Student: What is the target, and where does the binder sit on it?

Tutor: It is a flavin reductase like domain-containing protein. The site combines exposed strands with loops rich in acidic residues.

Student: The target sequence is: MFPTGVVAVCAMDEGKPVGMAVNSFSSVSLEPALVSVCVANTSSTWPRLKKSANIGLSVLGADQESLSRKLSSRHGDRFEGVEWTVNDDGALFIEGATLWLDCRVHDQLRGGDHEIILFEVLQSHLFPQVPPLVFHQSKYLGLAHAS

The starting design, a 90-residue minibinder, is: SNESRGRALRAILEDGREVNVYVQIREEGDRARVTLTLEYPNGELVAVRVVEFLVSELRRMSPSRRFYAALVQRVFELQGLDIRVLPPRQ

The two are predicted to dock like this:
Amino acid sequence: MFPTGVVAVCAMDEGKPVGMAVNSFSSVSLEPALVSVCVANTSSTWPRLKKSANIGLSVLGADQESLSRKLSSRHGDRFEGVEWTVNDDGALFIEGATLWLDCRVHDQLRGGDHEIILFEVLQSHLFPQVPPLVFHQSKYLGLAHAS
Amino acid sequence: SNESRGRALRAILEDGREVNVYVQIREEGDRARVTLTLEYPNGELVAVRVVEFLVSELRRMSPSRRFYAALVQRVFELQGLDIRVLPPRQ
């Protein structure tokens, strides 16, 4: 198992934040700008996210391990204590992240017991002072700042 | 502005029941529209409360992590209602 970033996939649904954390994030294309995530076919969260015109992808920061665990929780309010920004198209972004991507669904592809969701990136916002949260060997890690 | 900001809190209503409170703030010029969506833990909608503030009023509220709790308290106070915002779970 290799290190991966942790991405929160989030939208607003009727005044309520909805989202999940994934570690399957990949860059796919530069033109058009596409990224991908894998979502389990059994996800109860993805059908709610799909209702939104736009979906926010937040690459979580190194200090956001507890938030990542909360967004993966099966019980309770995943967003308790979470601060966000949401745009008029329903994309929801997590404050404290290292990168925000405003996306819409480009395509969905079958991948066995998962679907591969291709997102077209419409806008991005980088927070270069925030180091990313890393997931490796079933553990959360931080990266040292680059020189 | 085409964006709003928000936070999720837990609170106790006057009848002792716990609710999730989803705060949404949209600023337009010198005005800010604050929307509170209240739900029981089972997802049942309790209320949607909308109040308009001056942006300057929001800036005078606590600049700490208690800003959203203070805002929820103020919205309920303006409507003649009581609520007790709970500290975040850890």

How do they meet?

Tutor: The binder's first strand pairs with the target backbone from G81 to V86, while its second and third strands lie near target K16. All structures and binding effects here are model predictions, not experimental findings. Each round is compared with the parent sequence, meaning the best design so far.

Student: Round 1 is E39R. Does it bind more poorly than the parent sequence, as my colleague thinks?

Tutor: No, it is predicted to bind more strongly, and E39R is carried forward. On the binder's third strand, E39 forms a salt bridge with target K16. Arginine gives that up but still rests against K16, and it hydrogen-bonds to the backbone of target E14. Binder Q24 and T37 also gain contact with target M12 and G15, respectively. These additions may outweigh the lost charge pair.

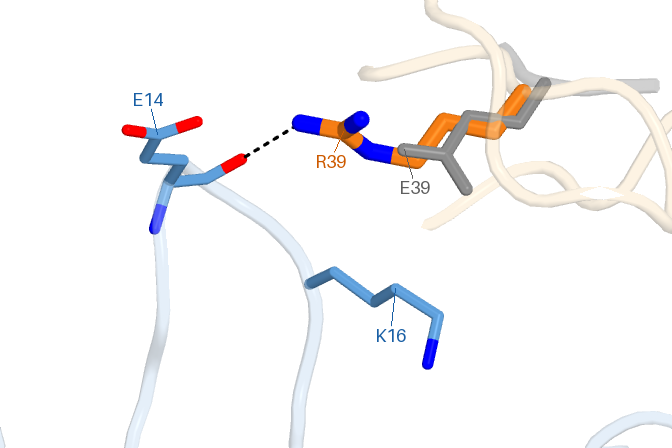
E39R beside target E14 and K16, with the old side chain gray, the new one orange and target residues blue. Here and below, any dashes link polar atoms that lie close in one sampled model; the text follows the consensus of the predictions, so the two can differ.

Student: For round 2, characterise the effect of Q24I on binding.

Tutor: Neutral: predicted binding is about the same, so the parent sequence stays. This second-strand glutamine touches target M12, whereas isoleucine touches target W84. One contact seems to substitute for the other.

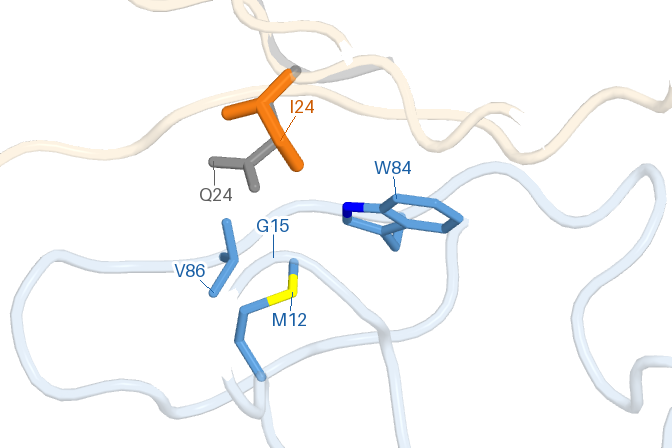
Q24I with target M12, G15, W84 and V86.

Student: If A8L is adopted in round 3, is it worth keeping?

Tutor: No, predicted binding declines. On the first strand, A8 nestles against target F79 and W84 and makes backbone hydrogen bonds with G81 and V82. Leucine keeps the aromatic contacts and reaches target D77 and E80, but those hydrogen bonds disappear, along with contacts made by binder R7, N20 and Y22. The bulkier side chain probably pushes the paired backbones apart.

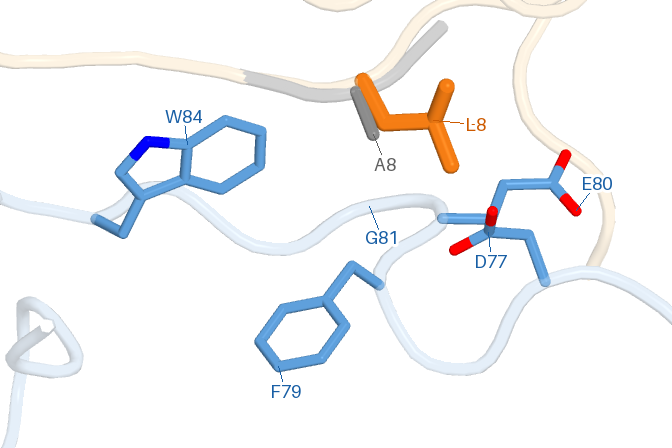
A8L with target D77, F79, E80, G81 and W84.

Student: My colleague expects R5M, in round 4, to weaken binding. Do you agree?

Tutor: Yes, predicted binding is far weaker, and R5 stays. This first-strand arginine only grazes target W84 and T85, yet the methionine variant cannot be placed reliably on the target. Losing a positive charge near an acidic surface might matter, but the contacts do not explain so large a drop.

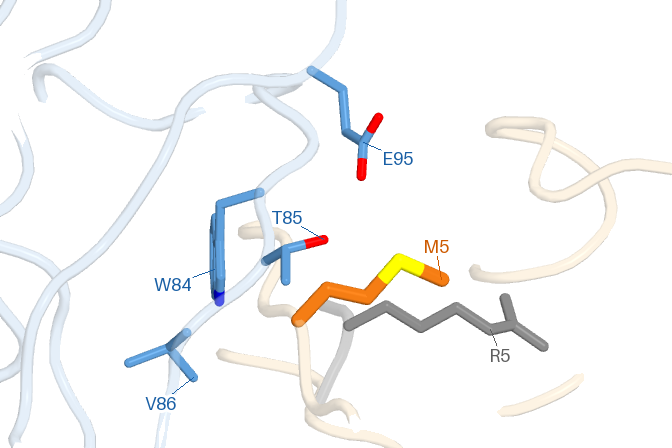
R5M laid onto the parent sequence's pose, with target W84, T85, V86 and E95.

Student: How would you characterise round 5, S4Q with R26N?

Tutor: Strongly unfavourable: modelled binding suffers greatly, and neither is kept. In the parent sequence, first-strand S4 pairs its backbone with target V86, and second-strand R26 forms a salt bridge with target D88. The variant has no dependable bound arrangement. Glutamine may crowd the strand pairing, and asparagine lacks the charge for the bridge, but their effects cannot be separated.

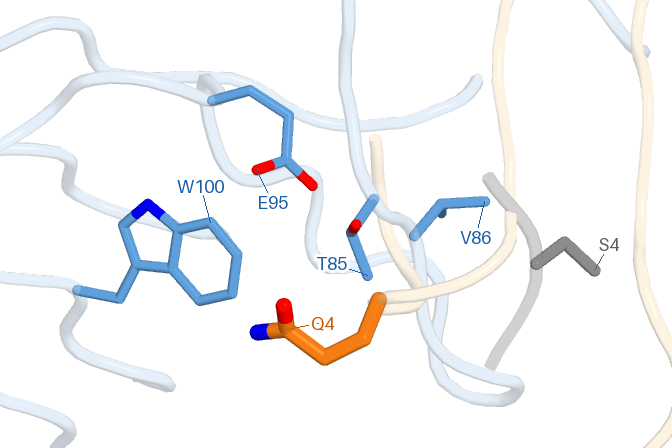
S4Q laid onto the parent sequence's pose, with target T85, V86, E95 and W100.

Student: Is Y22E, in round 6, worth adopting?

Tutor: No, predicted binding falls sharply. From the second strand, Y22 lies against target K16, P17, D77 and W84 and hydrogen-bonds to D77. With glutamate, the binder's placement is uncertain. Plausibly, the mutation removes a broad packing surface while bringing a negative charge near that aspartate.

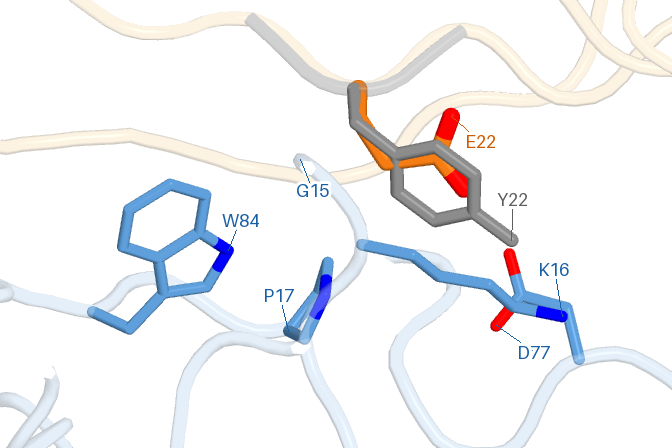
Y22E with target G15, K16, P17, D77 and W84.

Student: Round 7 is E3L, which my colleague suspects binds more poorly. What is your opinion?

Tutor: It is predicted to bind more strongly, so E3L joins the parent sequence. Both side chains lie against target T85 and N87 from the start of the first strand, and binder Q24 loses its contact with target M12. No new contact explains the gain. Leucine may cover these uncharged residues more comfortably, and it removes a negative charge near an acidic site.

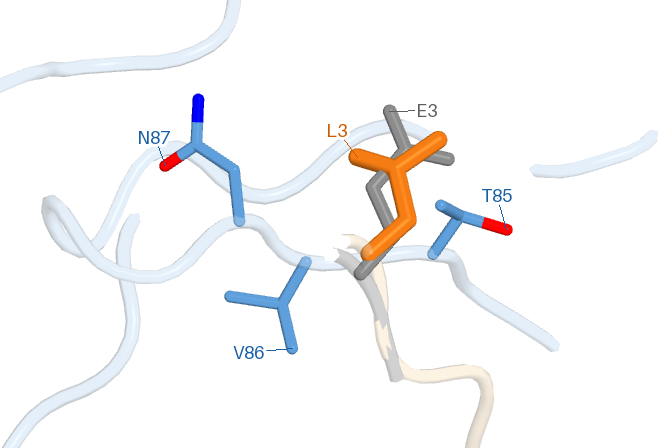
E3L with target T85, V86 and N87.

Student: Describe the effect of R10L with N20G in round 8.

Tutor: Unfavourable: computed binding suffers, and the pair is dropped. On the first strand, leucine still touches target E80 but cannot make arginine's salt bridge to it. On the second, glycine gives up asparagine's contact with target D77 and may also loosen the strand. Either mutation, or both, could be responsible.

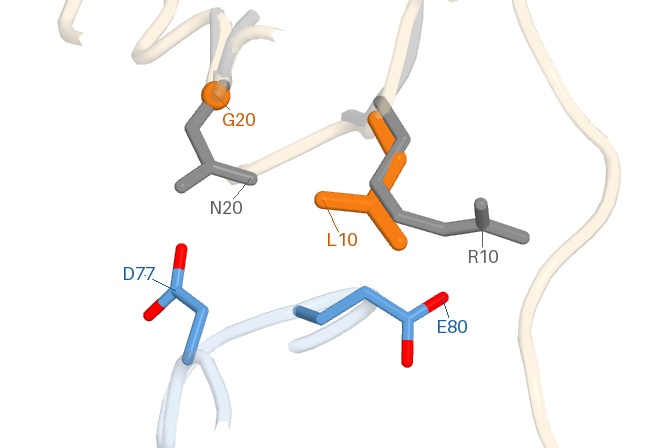
R10L and N20G with target D77 and E80.

Student: Would Y22N with R89K, in round 9, be worth keeping?

Tutor: No, predicted binding declines steeply. Binder N22 touches only target P17, losing tyrosine's contacts with K16 and D77, including the hydrogen bond. In the binder's terminal loop, K89 retains packing and a backbone hydrogen bond with target E80, but not the salt bridge. Target W84 also trades contact with binder A8 for Q24. Both mutations remove interactions, so neither takes the blame alone.

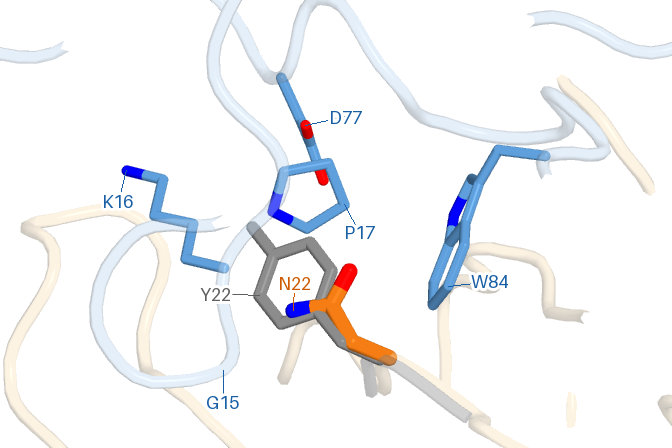
Y22N with target G15, K16, P17, D77 and W84.

Student: Round 10 combines R7A and R39D. Is binding poorer, as my colleague supposes?

Tutor: No, predicted binding is comparable, and the parent sequence stands. On the first strand, alanine loses arginine's packing and hydrogen bond at target G81 but touches E83. Binder D39 exchanges the hydrogen bond to target E14 for a salt bridge with K16. The trades may balance, so an acid at binder position 39 is tolerable in this combination.

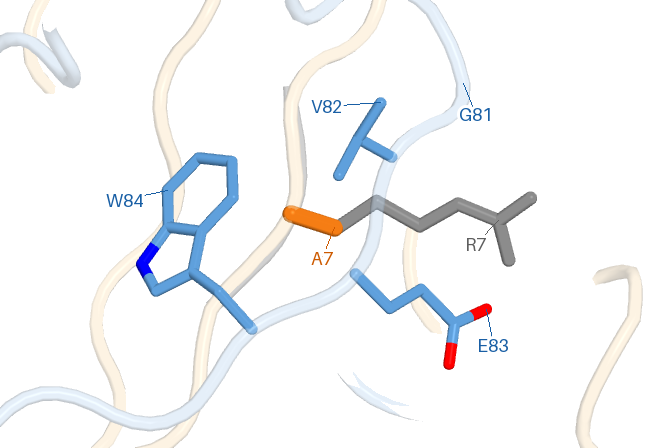
R7A with target G81, V82, E83 and W84.

Student: Characterise round 11, R7M with T37N.

Tutor: Favourable: predicted binding improves, and both enter the parent sequence. Methionine loses the hydrogen bond to target G81 but stretches along G81, V82 and E83, as suits a flexible, nonpolar side chain. On the third strand, N37 keeps threonine's contact with target G15 and adds a hydrogen bond to the E14 backbone.

Elsewhere, binder R5 gains salt bridges with target E83 and E95, and binder S64 hydrogen-bonds to E83. Binder R89 loses its packing and backbone hydrogen bond with target E80. The benefit may be spread across these changes and cannot be assigned to one mutation.

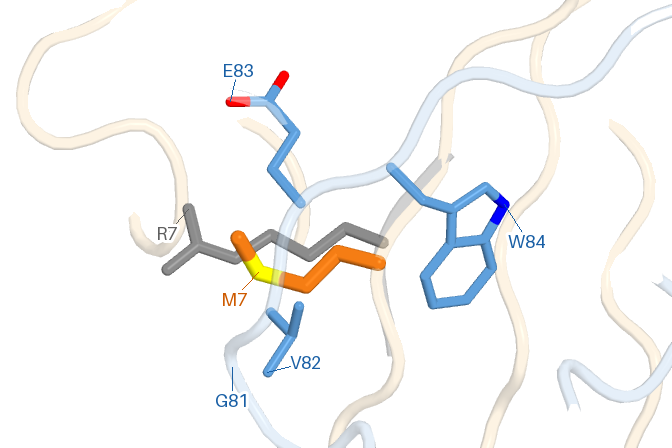
R7M with target G81, V82, E83 and W84.

Student: If round 12 brings in Y22R, should it stay?

Tutor: No, modelled binding declines. Arginine touches target G15 and hydrogen-bonds to its backbone, leaving tyrosine's partners K16, P17 and D77. Binder R5 loses its salt bridges, and binder A8 loses contact with target F79. Although arginine could in principle pair with target D77, no such bridge appears.

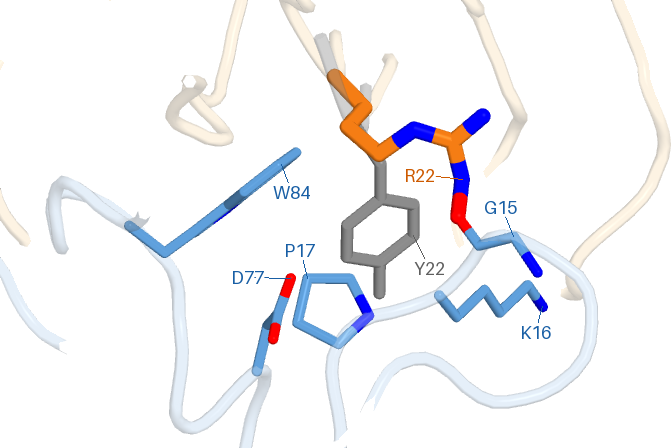
Y22R with target G15, K16, P17, D77 and W84.

Student: My colleague thinks N2K, in round 13, weakens binding. Is that so?

Tutor: No, predicted binding is comparable, so N2 remains. In the binder's opening loop, asparagine only brushes target V86, N87 and D88. The lysine variant makes a backbone-to-backbone hydrogen bond with D88, while binder R89 loses its salt bridge with target E80, perhaps cancelling any gain.

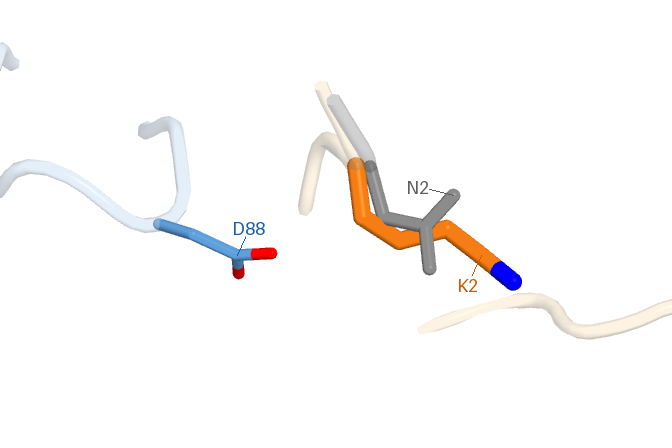
N2K with target D88.

Student: What is the effect of N37I in round 14?

Tutor: Neutral: computed binding is essentially unaltered, and the parent sequence stays. Isoleucine still touches target G15, but its side chain cannot hydrogen-bond to E14. Binder R39 also loses contact with target K16, and binder R89 its bridge to target E80. These interactions appear dispensable here.

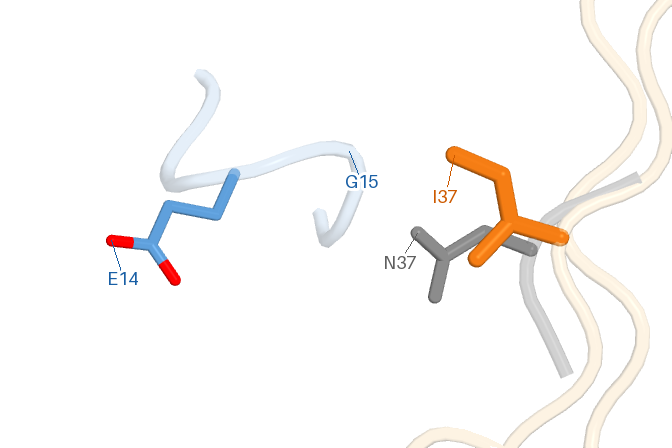
N37I with target E14 and G15.

Student: Is N37Q worth adopting in round 15?

Tutor: Not especially; predicted binding barely changes, so N37 stays. Glutamine offers the same amide on a longer arm, preserving both the hydrogen bond to the target E14 backbone and the contact with G15.

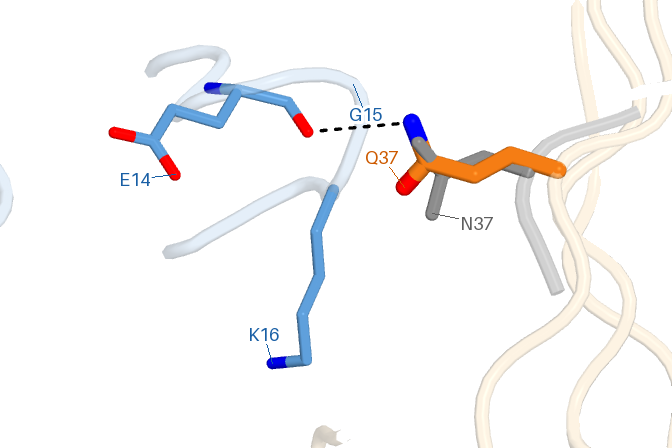
N37Q with target E14, G15 and K16.

Student: Round 16 pairs R39D with Y68L. Do you share my colleague's expectation of poorer binding?

Tutor: Yes, predicted binding is far poorer, and neither is kept. Binder D39 forms a salt bridge with target K16 in place of arginine's packing there and its hydrogen bond to E14. On the binder's helix, Y68 rests against target E83 and hydrogen-bonds to it, whereas leucine makes no lasting contact. Binder S64 also loses E83, and M7 loses target V82, although binder A8 and R89 gain backbone hydrogen bonds. Since R39D is tolerated in round 10, Y68L is the likelier cause, but it is not tested alone.

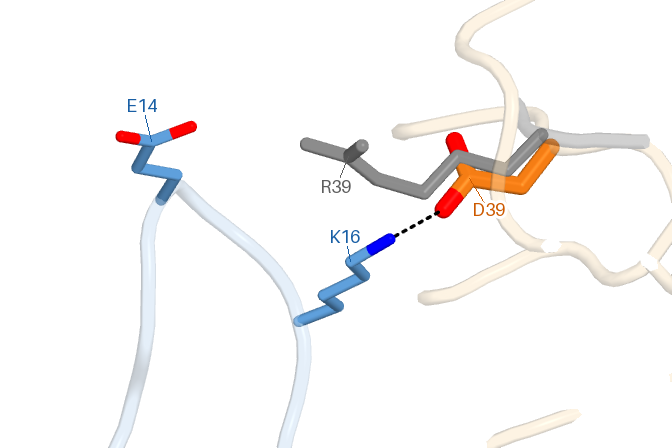
R39D with target E14 and K16.

Student: Characterise R5H with Y22V in round 17.

Tutor: Neutral: predicted binding is about the same, and the parent sequence stands. Histidine replaces the salt bridges to target E83 and E95 with a hydrogen bond to T85. Valine leaves target K16 and D77 but touches P17 and W84. Binder A8, R10 and N37 each lose an interaction too. The contacts do not fully explain this tolerance, though valine's nonpolar packing and preference for strands may compensate.

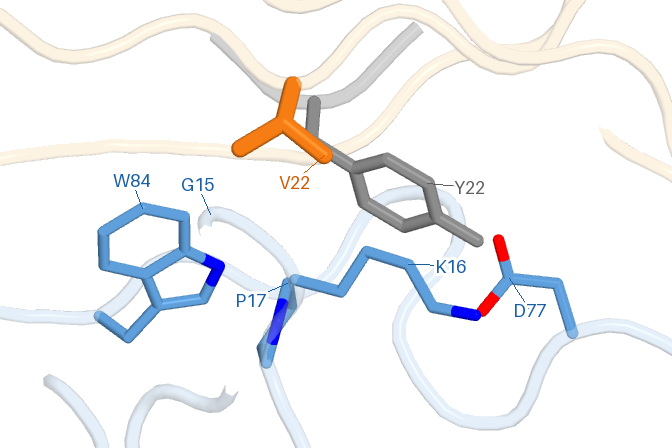
Y22V with target G15, K16, P17, D77 and W84.

Student: Which design is best overall?

Tutor: The one from round 11, carrying E3L, R7M, T37N and E39R. Its predicted binding is far better than the starting design's, and its interface is modelled with confidence. Its sequence is: SNLSRGMALRAILEDGREVNVYVQIREEGDRARVTLNLRYPNGELVAVRVVEFLVSELRRMSPSRRFYAALVQRVFELQGLDIRVLPPRQ

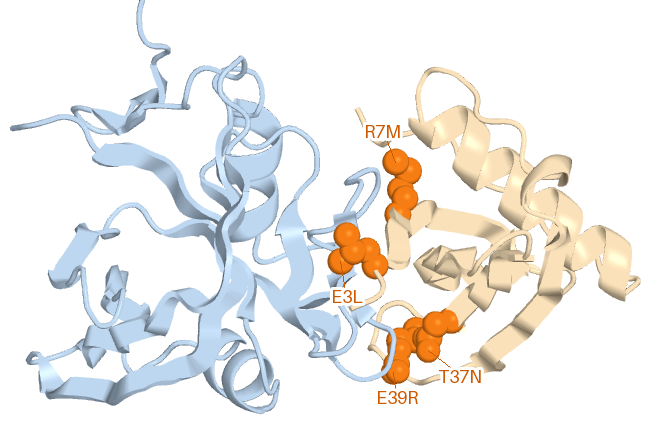
The whole final complex, with the target pale blue, the binder pale orange and side chains that differ from the start as orange spheres.

Student: What does this target want from a binder?

Tutor: The predictions favour a first strand whose backbone pairs through S4, G6 and A8 with target V86, W84 and G81. Along that strand, they favour a small side chain at position 8, leucine at 3, and methionine at 7, at least together with N37.

Around it, they favour basic binder residues facing the target's acids: R5 with E83 and E95, R26 with D88, and R10, R65 and R89 with E80. The hydroxyl-bearing S64 and Y68 on the helix hydrogen-bond to target E83. Binder position 39 prefers arginine, which reaches the target E14 backbone, over glutamate, while position 37 accepts asparagine, glutamine or isoleucine. Binder position 22 suits tyrosine against target P17 and D77, with valine tolerated alongside R5H.

The predictions argue against leucine at binder position 8, methionine at 5, and either charge at 22. They also suggest caution in enlarging S4 or replacing R10, N20, R26, Y68 or R89, though that evidence comes only from paired mutations.